# Substitutions in a nanobody designed against an HPr protein

The target is an HPr family phosphocarrier protein from Entomospira.

Target sequence: MVHEKVTIIDPIGLHARPTSILVNEAKKYESKMTIRYGEKEASLVAMLKVLALAVAEGAEVEISAEGSDEEDALKGVIAVMKSNNLI

Starting nanobody, numbered sequentially rather than by an antibody scheme: QVQLVESGGGLVQAGGSLRLSCAASGSNFSTDFYGWYRQAPGKQRELVAAIDSDGDTAYADSVKGRFTISRDNAKNTVYLQMNSLKPGDTAVYYCNLLESSRGYHDDYWGQGTQVTVSS

Predicted starting complex, target first:
Amino acid sequence: MVHEKVTIIDPIGLHARPTSILVNEAKKYESKMTIRYGEKEASLVAMLKVLALAVAEGAEVEISAEGSDEEDALKGVIAVMKSNNLI
Amino acid sequence: QVQLVESGGGLVQAGGSLRLSCAASGSNFSTDFYGWYRQAPGKQRELVAAIDSDGDTAYADSVKGRFTISRDNAKNTVYLQMNSLKPGDTAVYYCNLLESSRGYHDDYWGQGTQVTVSS
């Protein structure tokens, strides 16, 4: 399992657009991917559950991947977050 | 293109109920995901409730058990039933297109509808 903590800088947080970007990228990989915010977590393939985390601007979250392609999965999701100015 | 028009807001006493409506046009409504957000003065806009094309729902913890999101595909309309309202629910409520079959379009917000809950 690999993981990385990131801080959300989008002014509205993980609203519909940023959440869709994460979910669509996570679906490309075989690894199980999760996002953790405080005591809550959600699968990165479950868009409504990620939205329900209510991640705001400035929130620290942890992205995790576990599986055969876990390093590529984490790298890919983090890259998409950076290129879309989410972190 | 896609237009979302919120209605049903107003002034209500604490403990009361309101039903908000979001009329959608220009979208493929039956396959789209919708959400309700709210924004109080000086606060960030926050998710209240969301519904997918299959009718599965998610809610913010602050409204769970009191608010119900629903959809009527025949009327291209999303509803938010708000029960047991509290002064802390006072905000402008916005409907949002969360996911579209034609691509992602979270720039589709209406003007919002004001909900004011008096103590």

Every structure and outcome here reflects a computed view of the interface, not a laboratory measurement.

## 1. Position 52

What follows from changing the binder's aspartate 52 to threonine in CDR2?

Predicted affinity decreases, so the starting design remains the reference, the best design so far. The substitution removes a negative charge, but neither version can be placed reliably on the target, so contacts cannot explain the difference.

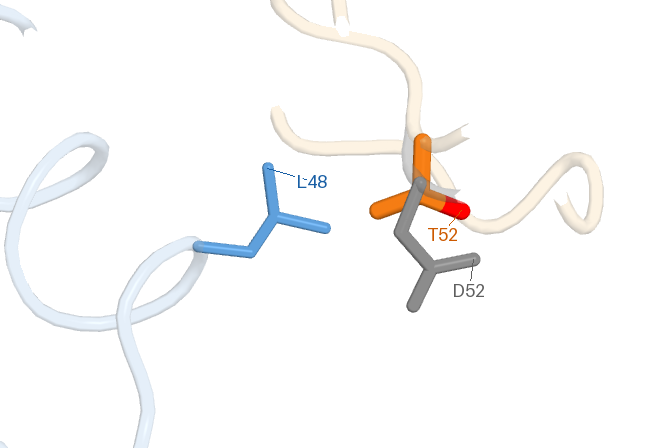
Aspartate 52 to threonine, with the old side chain in gray, the new one in orange and target Leu48 in blue. Throughout, dashed lines are the polar contacts of just the one model drawn; the text follows the consensus of the predictions, so the two can differ.

## 2. Position 106

How does the binder respond to changing aspartate 106 to glycine in CDR3?

Predicted affinity stays about level, and the substitution is dropped. Gly106 only grazes target Ala16, and the reference offers no dependable binding geometry for comparison.

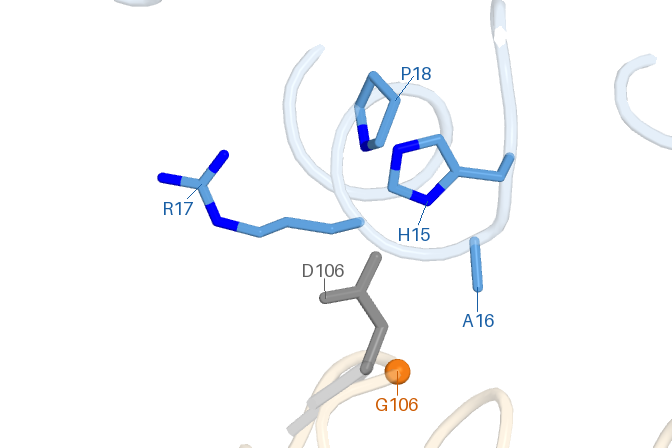
Aspartate 106 to glycine, with target His15, Ala16, Arg17 and Pro18.

## 3. Position 100

What is the effect of serine 100 to arginine, also in CDR3?

This candidate is expected to be a much stronger binder and becomes the reference. With serine, the nanobody's placement is uncertain. The long, positively charged Arg100 makes no consistent contact with the target, however, so its own interactions do not account for the gain.

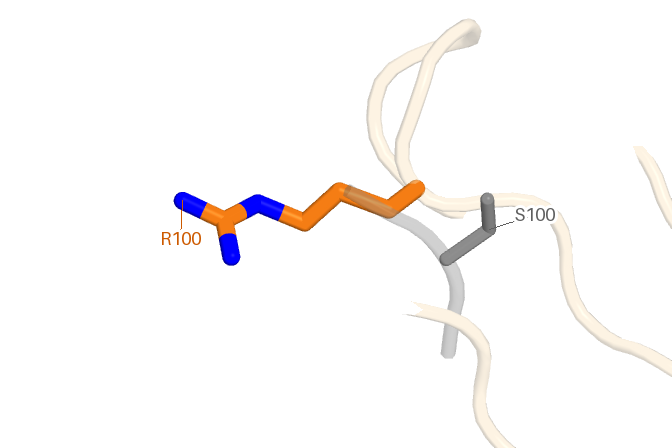
Serine 100 to arginine, with no target residue near enough to show.

## 4. Positions 56, 98, 104 and 107

How does a candidate fare with aspartate 56 to threonine in CDR2, plus leucine 98 to phenylalanine, tyrosine 104 to asparagine and aspartate 107 to tyrosine in CDR3?

Predicted affinity decreases sharply, and none of these is kept. Thr56 rests against target Leu48, which aspartate only brushes. Phe98 extends leucine's contact with target Ala16 and Arg17 to Ser20 and Met47, while Tyr107 lies against Arg17 as aspartate does.

Meanwhile, the hydrogen bond from the backbone of binder residue 104 to target Ser20 disappears, and binder Asp52 leaves target Leu48. The new rings may crowd the interface, but no single substitution can be blamed.

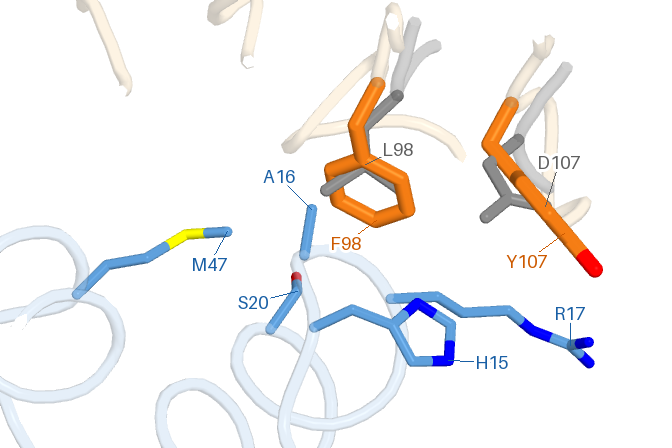
Leucine 98 to phenylalanine and aspartate 107 to tyrosine, with target His15, Ala16, Arg17, Ser20 and Met47.

## 5. Position 107

What does aspartate 107 to threonine do on its own?

The result is expected to be a weaker binder, so aspartate stays. Both side chains sit against target Arg17, and binder Tyr104 gains packing with target Ser20. A plausible cost is the loss of a negative charge beside the positive arginine.

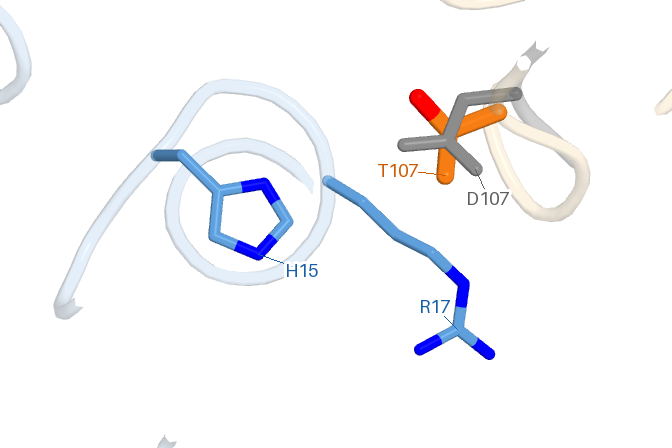
Aspartate 107 to threonine, with target His15 and Arg17.

## 6. Positions 33, 50, 59 and 103

What happens when phenylalanine 33 to isoleucine in CDR1 joins alanine 50 to leucine and tyrosine 59 to lysine in CDR2, and glycine 103 to serine in CDR3?

There is a large decrease in predicted affinity, and the reference stands. Phe33 spans target Ala16, Met47, Leu48 and Leu51, whereas Ile33 reaches only Met47. Leu50 presses on Leu48 and Leu51, which alanine just skims. Lys59 and Ser103 lose their predecessors' faint contacts with target Ala52 and Asn24, respectively.

Elsewhere, binder Tyr37 loses its hydrogen bond to the target's Ala16 backbone, and binder Asp52 parts from target Leu48. Binder Leu47 shifts from target Leu51 to Ala54, and binder Leu98 picks up target Met47. This suggests a poorer fit over the hydrophobic patch, though the individual effects cannot be separated.

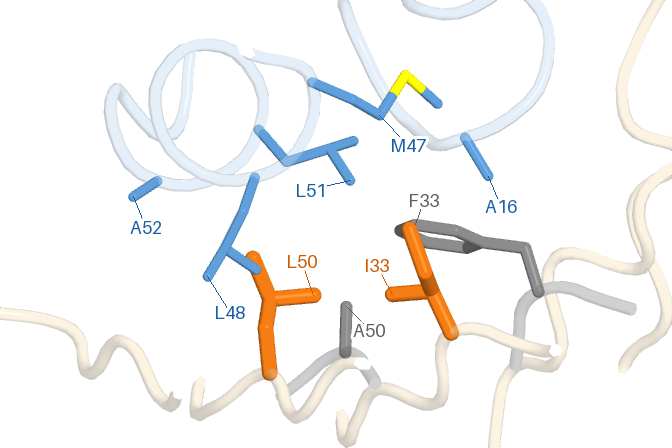
Phenylalanine 33 to isoleucine and alanine 50 to leucine, with target Ala16, Met47, Leu48, Leu51 and Ala52.

## 7. Position 107

Where does aspartate 107 to glutamate leave the design?

Predicted affinity increases, making this the new reference. Glu107 keeps the packing against target Arg17 and adds hydrogen bonds to His15 and the backbone of Ala16 and Arg17. Its extra methylene probably lets the carboxylate reach the start of this helix, where exposed backbone NH groups suit a negative charge.

Binder Gln44 also gains a hydrogen bond to the backbone of target Glu57, while binder Phe33 loses contact with target Ala16.

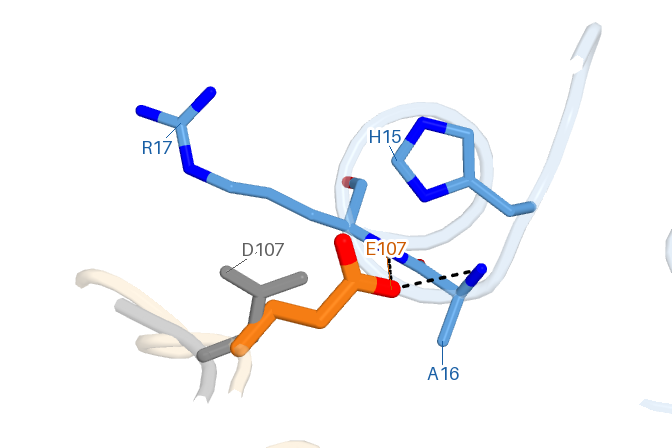
Aspartate 107 to glutamate, with target His15, Ala16 and Arg17.

## 8. Position 107

What comes of changing glutamate 107 to methionine?

A much weaker binder is expected, and glutamate is retained. Met107 lies against target His15 and Arg17, but the hydrogen bonds to His15 and the helix backbone are gone. Since methionine has similar reach, the carboxylate appears to supply something that length alone cannot.

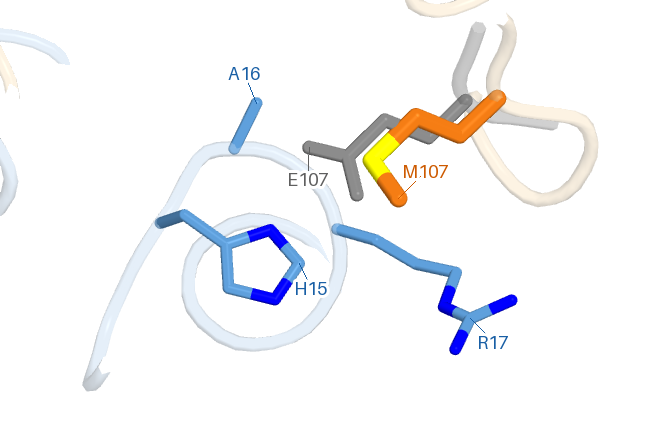
Glutamate 107 to methionine, with target His15, Ala16 and Arg17.

## 9. Position 103

How does glycine 103 to methionine in CDR3 compare with the reference?

Predicted affinity is essentially unchanged, so glycine stays. Gly103 only brushes target Asn24, and Met103 finds no lasting partner. Binder Gln44 loses its hydrogen bond to the target's Glu57 backbone, which suggests that this bond contributes little.

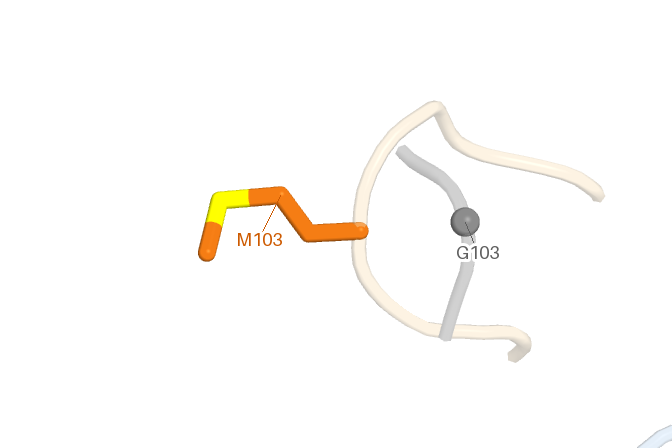
Glycine 103 to methionine, with no target residue near enough to show.

## 10. Positions 34, 57, 105 and 106

What results from tyrosine 34 to leucine in CDR1, threonine 57 to serine in CDR2, and histidine 105 to phenylalanine with aspartate 106 to tyrosine in CDR3?

The candidate is expected to be a stronger binder, and all four substitutions pass into the reference. Where His105 hardly meets target Arg17, Phe105 hydrogen bonds to it through its own backbone and settles against target Ser20, Ile21 and Asn24. Binder Arg100 also gains a hydrogen bond to Asn24.

Binder positions 34 and 106 have no persistent target contact before or after, and position 57 still just grazes target Leu48. A nonpolar ring lying along the helix is the likeliest explanation, but Phe105 is not tested alone.

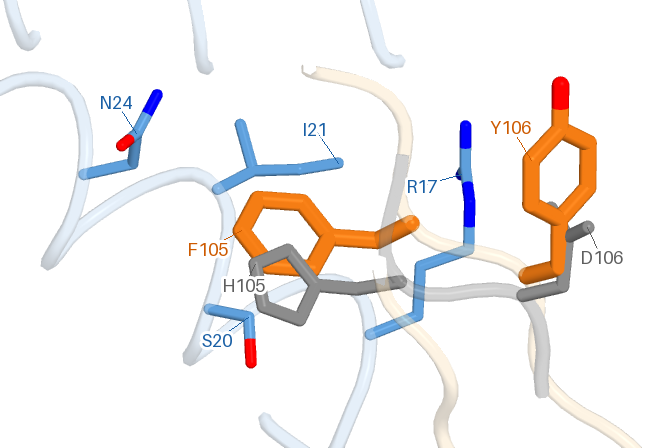
Histidine 105 to phenylalanine and aspartate 106 to tyrosine, with target Arg17, Ser20, Ile21 and Asn24.

## 11. Position 50

What is the effect of alanine 50 to valine in CDR2?

Predicted affinity decreases, and alanine is kept. Val50 turns a light touch on target Leu48 and Leu51 into firm packing, while binder Arg100 loses its hydrogen bond to target Asn24. The extra bulk may nudge the nanobody out of position, which would also fit the earlier candidate containing Leu50.

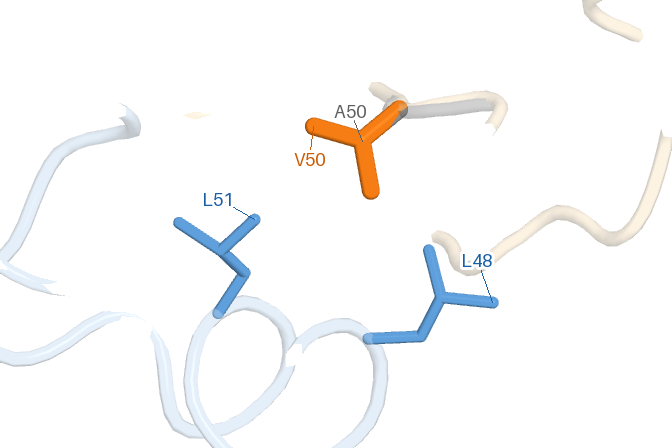
Alanine 50 to valine, with target Leu48 and Leu51.

## 12. Position 100

How does the design respond to arginine 100 to tyrosine?

It is expected to bind about as well, and the reference keeps arginine. Tyr100 gives up the hydrogen bond to target Asn24 and makes no stable contact in its place. Neither that bond nor the positive charge seems essential in this setting, and the earlier advantage over serine remains unexplained.

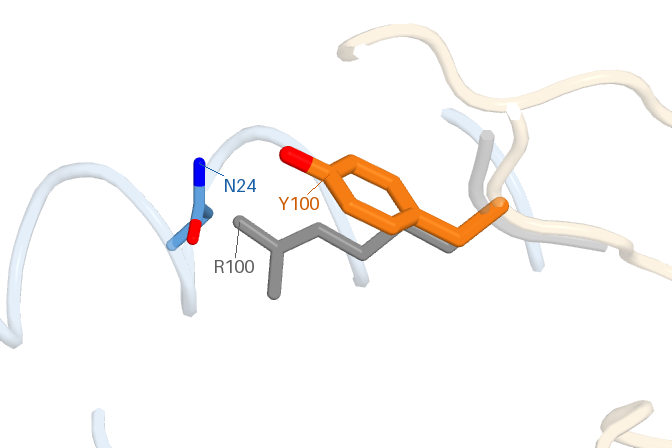
Arginine 100 to tyrosine, with target Asn24.

## 13. Position 59

What follows from tyrosine 59 to phenylalanine in CDR2?

Predicted affinity holds roughly steady, and the substitution is not adopted. Either ring makes only glancing contact with target Ala52, so the hydroxyl appears to add little.

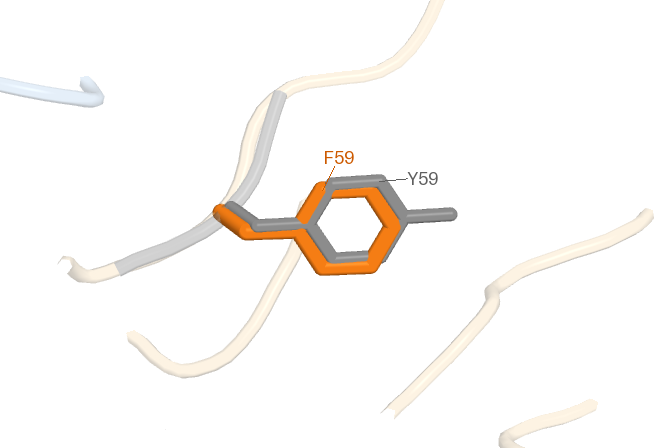
Tyrosine 59 to phenylalanine, with no target residue near enough to show.

## 14. Position 98

How does a candidate with leucine 98 to tryptophan in CDR3 fare?

Its predicted affinity decreases steeply, so leucine stays. Leu98 nestles against target Ala16 and Arg17, whereas Trp98 touches Ala16 and Ser20. Binder Phe105 loses its backbone hydrogen bond to target Arg17 and its packing against Asn24, and binder Arg100 no longer bonds to Asn24. The large indole probably pushes CDR3 away from the helix.

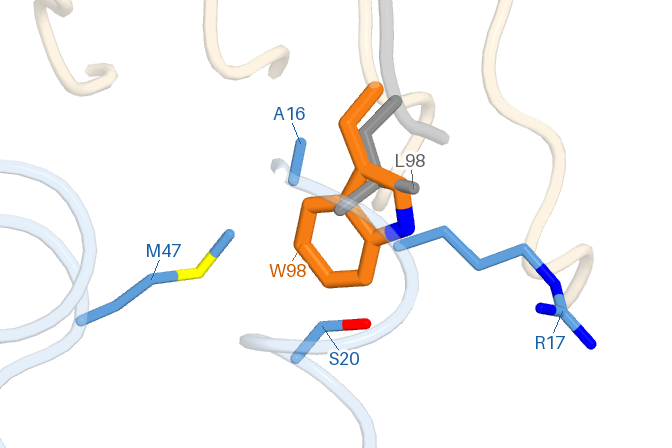
Leucine 98 to tryptophan, with target Ala16, Arg17, Ser20 and Met47.

## 15. Position 55

What does glycine 55 to serine do in CDR2?

There is no appreciable change in predicted affinity, and the reference stands. Neither residue engages the target consistently, which may be why a small polar side chain is tolerated.

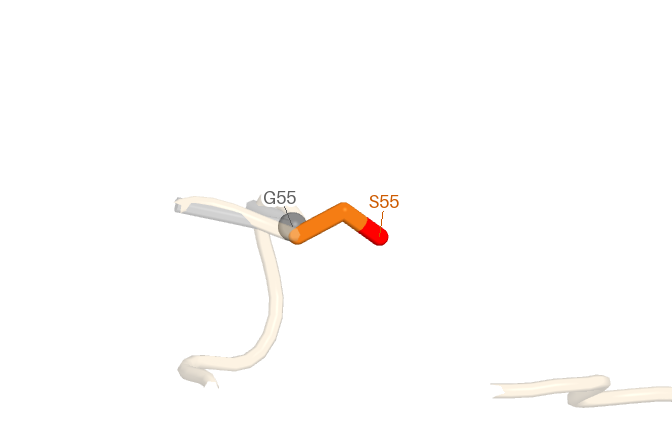
Glycine 55 to serine, with no target residue near enough to show.

## 16. Position 98

What happens on changing leucine 98 to serine?

This candidate is expected to be a weaker binder and is set aside. Leucine's packing against target Ala16 and Arg17 gives way to faint contact with Ala16 and Ser20. Serine seems too small and polar to fill a space that tryptophan apparently overfills.

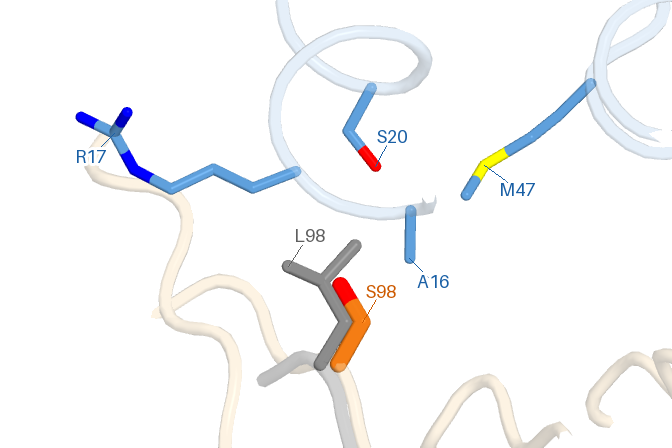
Leucine 98 to serine, with target Ala16, Arg17, Ser20 and Met47.

## The resulting design

The best design overall is candidate 10, expected to be a much stronger binder than the start and modelled with a confident interface. It carries Leu34, Ser57, Arg100, Phe105, Tyr106 and Glu107.

Final sequence: QVQLVESGGGLVQAGGSLRLSCAASGSNFSTDFLGWYRQAPGKQRELVAAIDSDGDSAYADSVKGRFTISRDNAKNTVYLQMNSLKPGDTAVYYCNLLERSRGYFYEYWGQGTQVTVSS

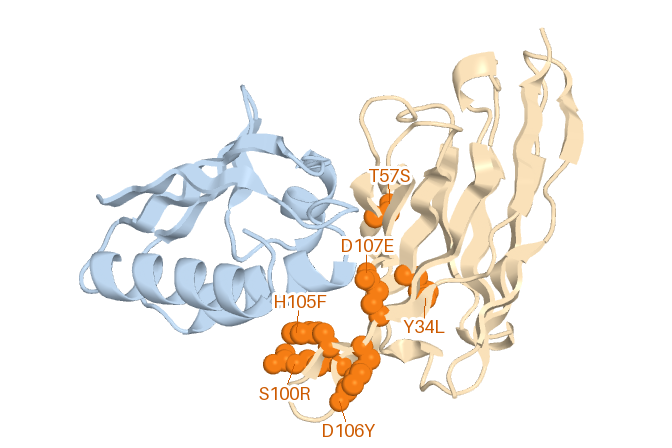
The whole final complex, with the target in pale blue, the binder in pale orange and side chains that differ from the start as orange spheres.

## What this target wants from a binder

Along the target's stretch from His15 to Asn24, the predictions favor glutamate at binder position 107, with the reach and chemistry to hydrogen bond to His15 and the helix backbone. They favor a medium-sized hydrophobic side chain, leucine, at 98. Phenylalanine at 105 covers the helix further along, though its support comes from a combined change. At 100, arginine is preferred to serine, and tyrosine later does about as well.

On the target's hydrophobic patch of Met47, Leu48 and Leu51, the favored arrangement has an aromatic Phe33 and a small Ala50, with further packing from binder Leu47, Asp52 and Ala58. Other framework contacts are modelled but untested. Binder Tyr37 meets target His15 and Ala16, binder Arg45 and Trp109 rest on target Ile12, binder Gln44 hydrogen bonds to target Glu57, and binder Asp61 forms a salt bridge with target Lys40.

The predictions argue against removing the carboxylate at 107, placing a very large or a small polar residue at 98, and adding bulk at 50. The single substitutions tried at the peripheral positions 55, 59 and 103 make little difference. Throughout, matching a side chain's size and chemistry to its site appears to matter more than simply adding contact.